Engineer: How does a small helical protein grip a surface where histidines and charged side chains sit among exposed stretches of backbone? Water competes for every polar group there. The target is the recombination enhancement function protein, a nuclease, and the binder is an 84-residue minibinder.

Target: MRSGWRLSDIMQSIINGNRKDRCYICGRYGSMQEHHMMHGTANRRNAEHYGLKVYLCPRCHHRVHCEPGGELDLELKKLAQAEFERKWGHKEWMKVFQKNYL

Starting binder: MTPEEVDRVFRILIKRYEDRPVIAEYLRVKRRIQLKLVRRRGSIDENDFEDYLYYVFKDAIEEEGTEPFLEERFDRLFKEVMNQ

Here is the predicted structure of the unmutated complex.
Amino acid sequence: MRSGWRLSDIMQSIINGNRKDRCYICGRYGSMQEHHMMHGTANRRNAEHYGLKVYLCPRCHHRVHCEPGGELDLELKKLAQAEFERKWGHKEWMKVFQKNYL
Amino acid sequence: MTPEEVDRVFRILIKRYEDRPVIAEYLRVKRRIQLKLVRRRGSIDENDFEDYLYYVFKDAIEEEGTEPFLEERFDRLFKEVMNQ
Repeated sequence: MRSGWRLSDIMQSIINGNRKDRCYICGRYGSMQEHHMMHGTANRRNAEHYGLKVYLCPRCHHRVHCEPGGELDLELKKLAQAEFERKWGHKEWMKVFQKNYL
Repeated sequence: MTPEEVDRVFRILIKRYEDRPVIAEYLRVKRRIQLKLVRRRGSIDENDFEDYLYYVFKDAIEEEGTEPFLEERFDRLFKEVMNQ
């Protein structure tokens, strides 16, 4: 029988300062929603795979989705690219996501 | 995507969902909002537009309450509409 194994340890975000109990944008504690920082069917799956996700409160998550390509959304995409590139480089980013935000 | 392409996709979707009034109304409201934004900016990235519609349908289907929102069904719907 398996013991001590947690499923949550498998799909962790690579974004520094990301917490399950605190909104990445406003810092409010509470129930959080997982936000995939890259959009589109393929991009969302790759964002999941590479840990390009943050926890946001419902209010901030709504703010991001109400204005795709807006200031808040773009800042999250730039952050995702920067953190991805620190681990795997610019060439791999362009191979996977095909668009440069930096 | 140009404002014209965005409008075309919304019009196809509104027609397709005319017999499901909760979903159709969400689409009409969100069409107006998104067109104003896209016209101001000139365009929207297709992946960003797909994600906007994803949440429009998720919210609408959950409010209607007759079926669960299924990501696979949305993915097929979007692919189909973009090919029309």

Analyst: It has to repay the cost of displacing that water with matched charges, hydrogen bonds and close packing. Every binding verdict here comes from assessing a modelled interface, so structures and outcomes alike are computed, not measured. The starting design has no reliable docked position. Each round is compared with the template, meaning the best design so far.

Engineer: Does D75E, in the binder's helix 4, do anything to binding at all?

Analyst: Yes, it is predicted to strengthen it. The complex now takes a defined shape, with E75 resting against target T41 and forming a salt bridge with R45. Glutamate's extra methylene probably lets the same charge reach farther. D75E enters the template.

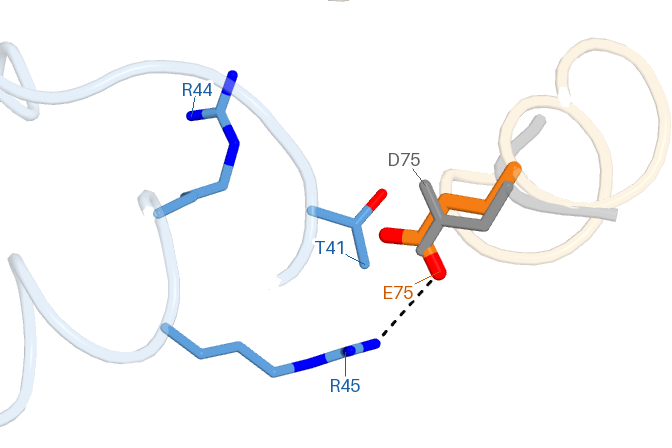
D75E with target T41, R44 and R45, showing the old side chain in gray, the new one in orange and target residues in blue. These views use one predicted model apiece and draw its polar contacts as dashes; the text counts only contacts that most of the models share.

Engineer: Describe how the Y52N variant, changed in helix 3, binds compared with the template.

Analyst: More weakly, by prediction. Y52 lies against target C66 and P68, and with asparagine the binder cannot be placed reliably. A short polar amide is probably a poor substitute for a ring on that nonpolar patch. Y52 stays.

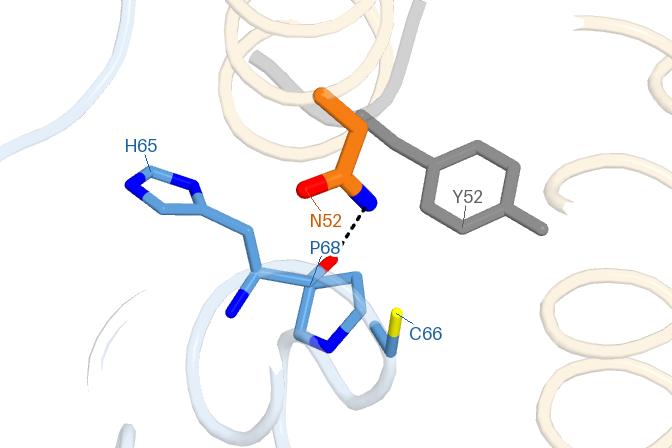
Y52N with target H65, C66 and P68.

Engineer: Does L37D/D48G, in helices 2 and 3, hold on to the target more tightly?

Analyst: Seemingly not; its predicted grip loosens sharply, and the docking becomes uncertain. In the template, L37 touches target E67, while D48 hydrogen-bonds to H39, contacts P68 and pairs with K77, despite the like-charged D73 nearby. Aspartate at 37 could repel E67, and glycine removes the side chain at 48. The blame cannot be divided, and both are dropped.

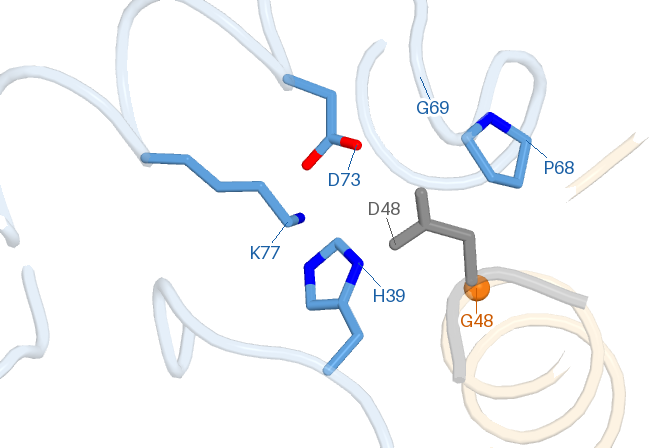
D48G with target H39, P68, D73 and K77.

Engineer: Does D48H improve binding, or is it a liability?

Analyst: It's a large predicted liability, again leaving no dependable arrangement. Histidine is bulkier and mostly neutral, so it cannot replace the salt bridge to target K77. That pairing seems to be worth more than relief from D73. D48 stays.

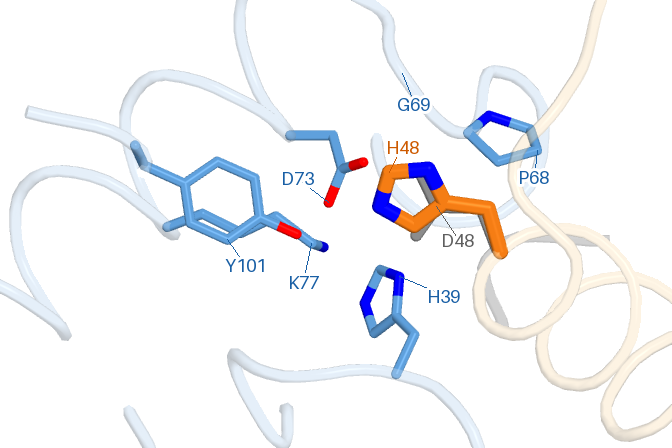
D48H with target H39, P68, D73 and K77.

Engineer: Does E50D/D59W, both in helix 3, change binding?

Analyst: Yes, the prediction strengthens. D50 keeps the glutamate's packing on target G40 and hydrogen bonds to T41, and adds a salt bridge with R44. Binder D51 gives up R44 and hydrogen-bonds to H65. W59 lays its broad ring against H62, where aspartate had no lasting contact. Either mutation could be responsible, and both are carried forward.

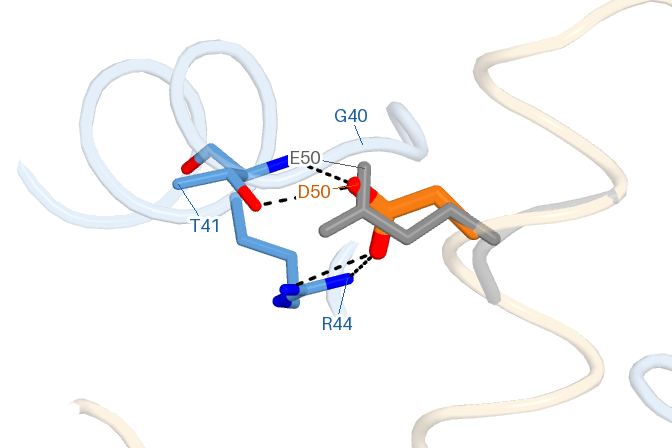
E50D with target G40, T41 and R44.

Engineer: How does Y55F, also in helix 3, compare with the template?

Analyst: It is expected to bind about as well. Both rings sit against target H61 and H65, suggesting that the hydroxyl adds little. The template is unchanged.

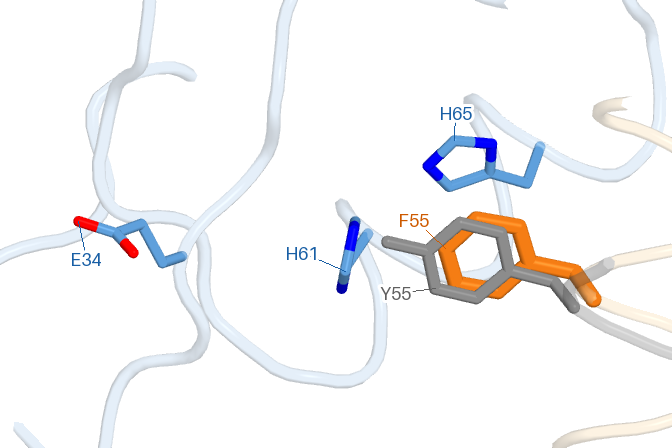
Y55F with target E34, H61 and H65.

Engineer: Does the L37Q variant hold on more tightly?

Analyst: Seemingly yes, and by a large predicted margin. Glutamine keeps leucine's contact with target E67 and adds a hydrogen bond to the backbone of C66. Its amide plausibly satisfies a polar group that leucine cannot. Binder D48 loses its hydrogen bond to H39, yet the design comes out ahead, and L37Q joins the template.

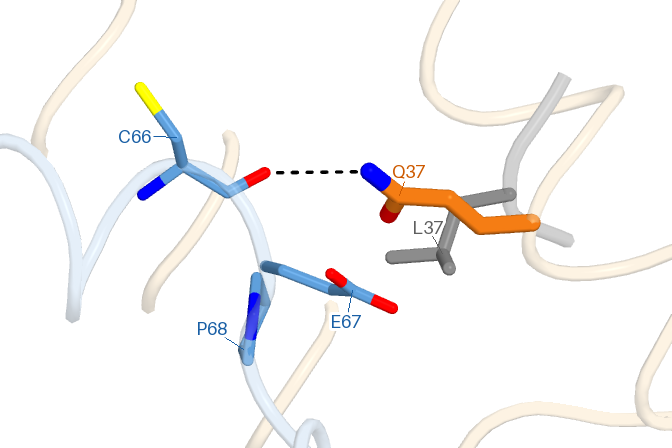
L37Q with target C66, E67 and P68.

Engineer: Is F74S, in helix 4, an improvement or a liability?

Analyst: A serious liability in the model. F74 only grazes target R44, and serine makes no stable contact. The larger changes are distant: binder Q37 loses C66 and E67, and R41 loses its salt bridge to E67, although I44 and D51 gain contacts. The ring may support the binder's own helix packing. F74 stays.

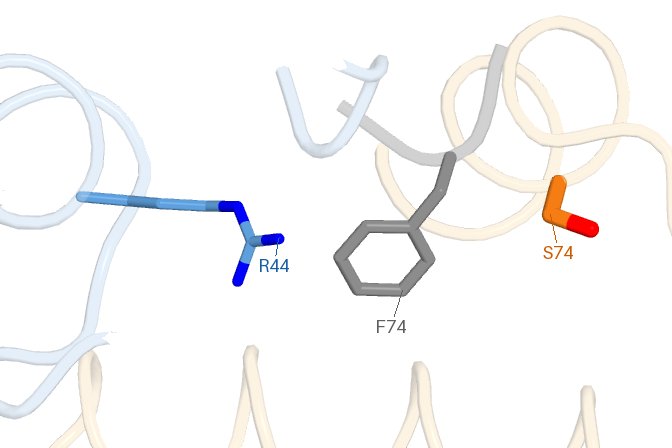
F74S with target R44.

Engineer: Does Q34L, in helix 2, affect binding at all?

Analyst: Yes, it weakens predicted binding. Leucine settles against target P68, which glutamine merely brushes, and binder I44, N47 and D48 also gain contacts. But binder D51 loses H39, W59 loses H65 and E71 loses R44. The local gain seems to shift the interface at a cost, so Q34 stays.

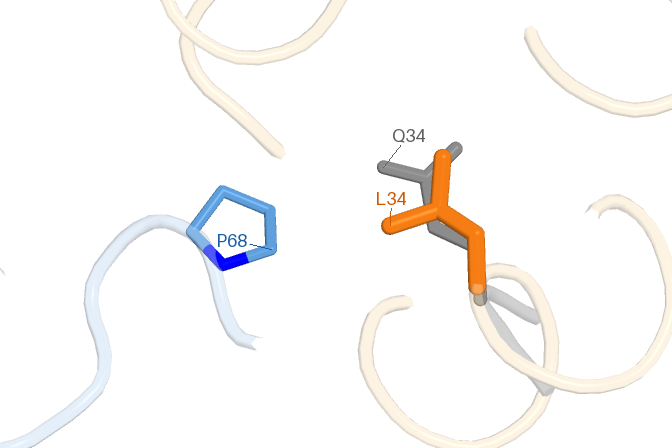
Q34L with target P68.

Engineer: Describe how Y55F binds now that the template carries Q37.

Analyst: Just as the template does, according to the prediction. Phenylalanine again preserves the packing on target H61 and H65, and it is not adopted.

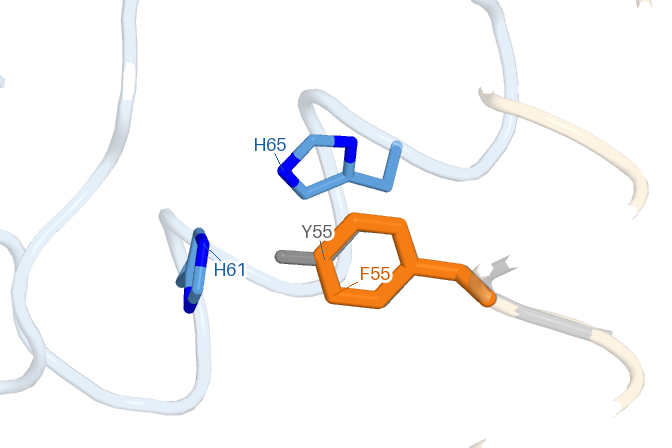
Y55F with target H61 and H65.

Engineer: Does Y54L, in helix 3, tighten the hold?

Analyst: Seemingly not; the computed grip loosens. Leucine still touches target R44, but lacks the aromatic face that suits an arginine's flat, charged end. Binder D51 also loses its hydrogen bonds to H39 and H65, which new bonds to G40 and from binder D48 to H39 apparently do not offset. Y54 stays.

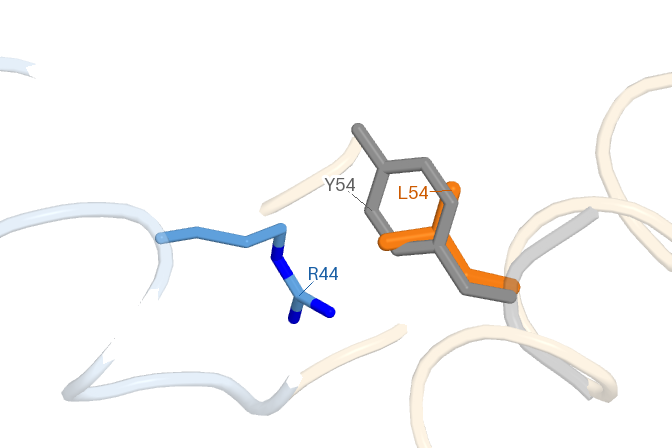
Y54L with target R44.

Engineer: Does I33K/L53I/Y55F, spanning helices 2 and 3, help or hurt?

Analyst: It improves predicted binding, though the contacts don't explain why. Positions 33 and 53 have no persistent target contact before or after, and F55 meets H61 and H65 as tyrosine does. Y55F alone is neutral, so the other mutations or the combination may act through the fold. All three enter the template.

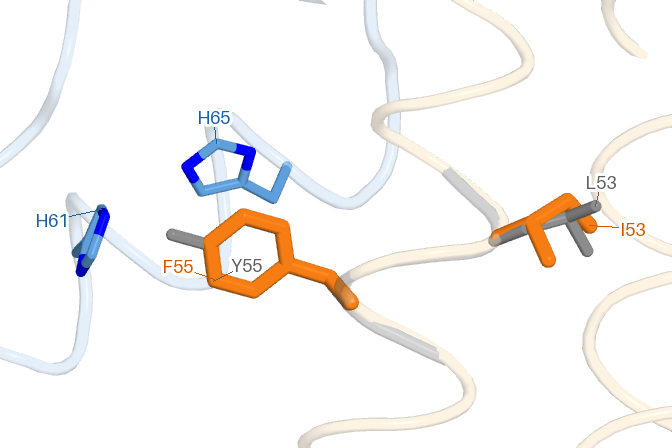
Y55F and L53I with target H61 and H65.

Engineer: Does Y54Q do anything to binding?

Analyst: Yes, it is predicted to weaken it greatly. Glutamine does not maintain tyrosine's contact with target R44, and binder R40 and R41 lose their salt bridges to E67. New contacts appear at P68 and H39, but the ring may be what keeps the binder properly seated. The mutation is dropped.

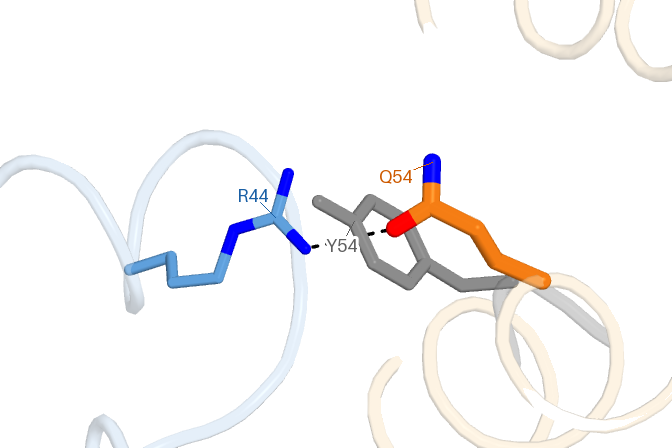
Y54Q with target R44.

Engineer: How does Y54L bind against this newer template?

Analyst: More weakly again in the prediction. Leucine retains contact with target R44, but binder D50 loses its salt bridge to that arginine, R41 stops packing on E67, and N47 trades packing on H39 for a backbone bond to G40. Leucine costs less than glutamine, suggesting that nonpolar bulk does part of the ring's job. Y54 remains.

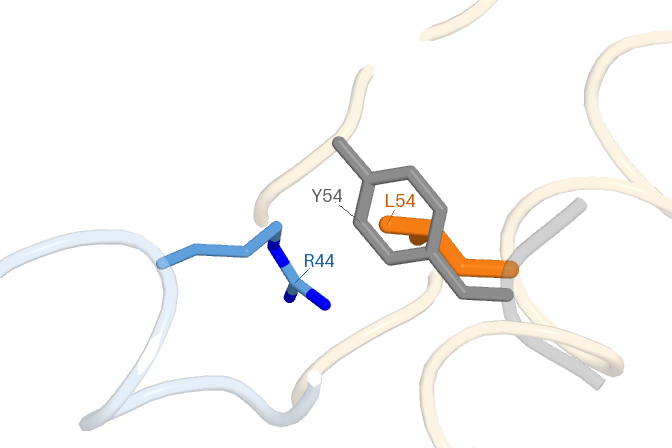
Y54L with target R44.

Engineer: Does L70D, in a binder loop, hold the target more tightly?

Analyst: Seemingly not; the modelled grip stays similar. Neither side chain engages the target steadily, so the new charge has no evident partner. L70 stays.

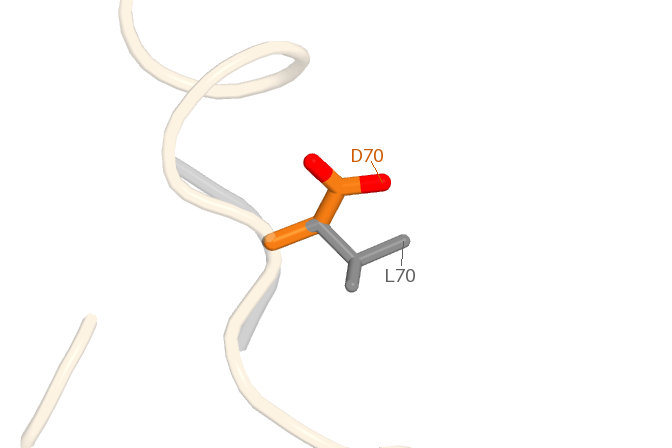
L70D, with no target residue near enough to draw.

Engineer: Is P21R, in helix 2, an asset or a liability?

Analyst: Neither; it is predicted to be neutral. Position 21 is away from the interface with either residue. Binder R41 loses its packing on target E67 without apparent cost, and the template stands.

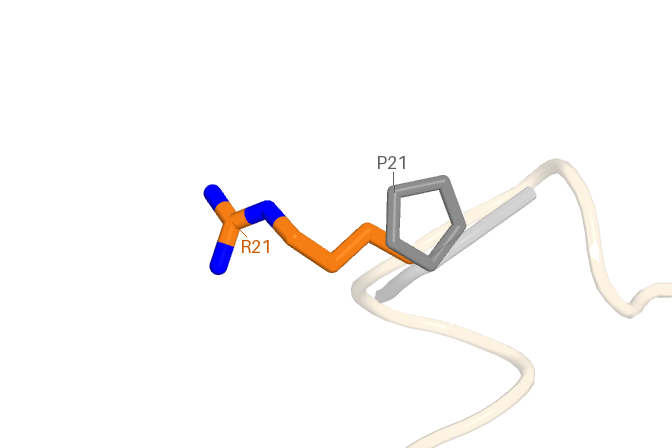
P21R, with no target residue near enough to draw.

Engineer: Does K36R, in the same helix, do anything?

Analyst: Not really; computed binding is about the same. The positive charge is conserved, and neither residue has a lasting target contact. K36 stays.

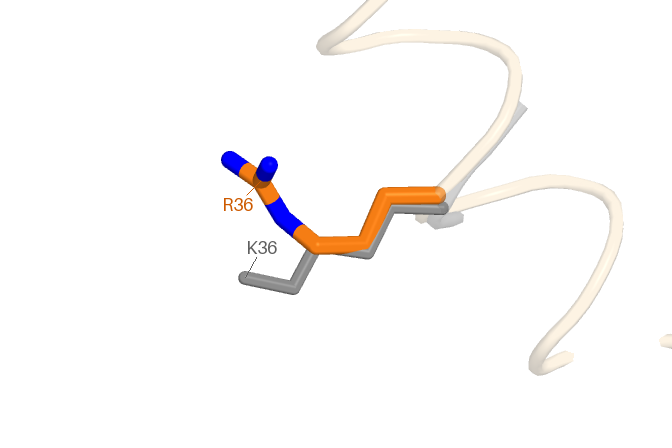
K36R, with no target residue near enough to draw.

Engineer: Describe how the Q37R variant binds compared with the template.

Analyst: Far more weakly, the prediction says. Arginine still touches target E67, but exchanges the backbone hydrogen bond at C66 for one at P68. Binder R40 and R41 lose their salt bridges to E67, although D48 regains H39. Another positive charge probably crowds the arginines already serving that glutamate. Q37 stays.

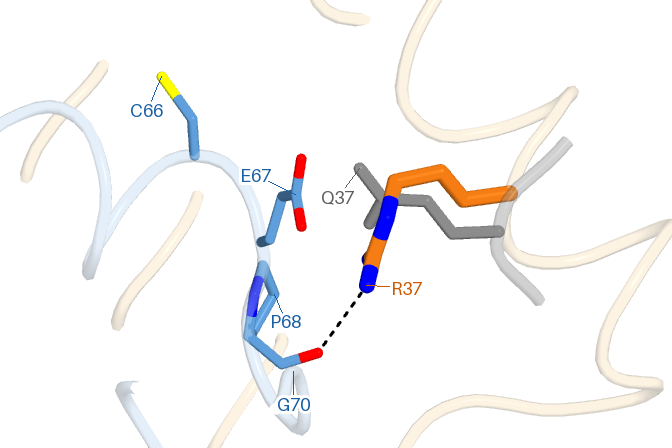
Q37R with target C66, E67, P68 and G70.

Engineer: Does Q34L/F74Y hold on more tightly?

Analyst: Seemingly not; the predicted grip is much looser, with no trustworthy docking. In the template, Q34 and F74 only skim target P68 and R44, respectively. Q34L is unfavorable by itself on an earlier template, but the share due to tyrosine's hydroxyl is unknown. Neither is kept.

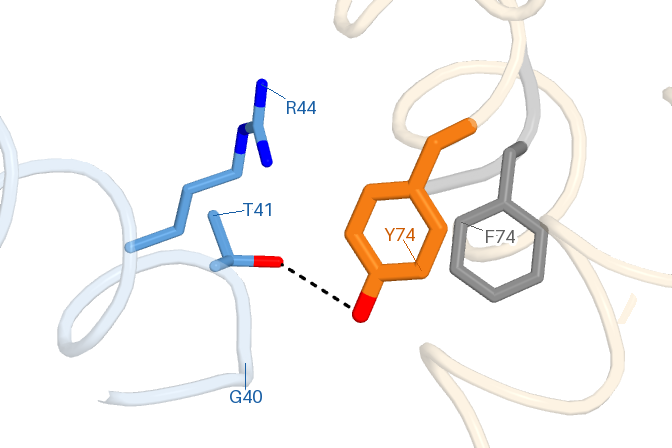
F74Y with target G40, T41 and R44.

Engineer: Which design comes out best overall?

Analyst: The one carrying I33K/L37Q/E50D/L53I/Y55F/D59W/D75E. It is predicted to bind far better than the start, with a confidently modelled interface.

Final binder: MTPEEVDRVFRILIKRYEDRPVIAEYLRVKRRKQLKQVRRRGSIDENDFDDYIYFVFKWAIEEEGTEPFLEERFERLFKEVMNQ

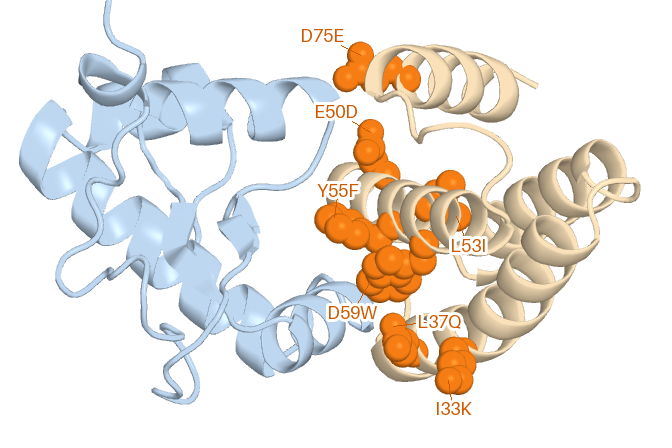
The whole final complex, with the target in pale blue, the binder in pale orange and side chains that differ from the start as orange spheres.

Engineer: What does this target want from a binder?

Analyst: The predictions favor acids facing its basic residues: binder D48 at target K77, D50 at R44, E75 at R45 and D45 at K99. Target E67 is served by binder R40 and R41, with a neutral amide at 37 reaching the C66 backbone. Along helix 3, binder N47 and D51 meet target H39, and aromatic rings supply the packing: Y52 on C66 and P68, Y54 on R44, phenylalanine or tyrosine at 55 on H61 and H65, and W59 on H62, H65 and C66.

They disfavor losing the rings at 52 and 54 or the acid at 48, and putting arginine at 37 or leucine at 34. They also favor keeping F74, despite its slight contact with the target. A new contact is no advantage in these models when it comes at the expense of that wider network.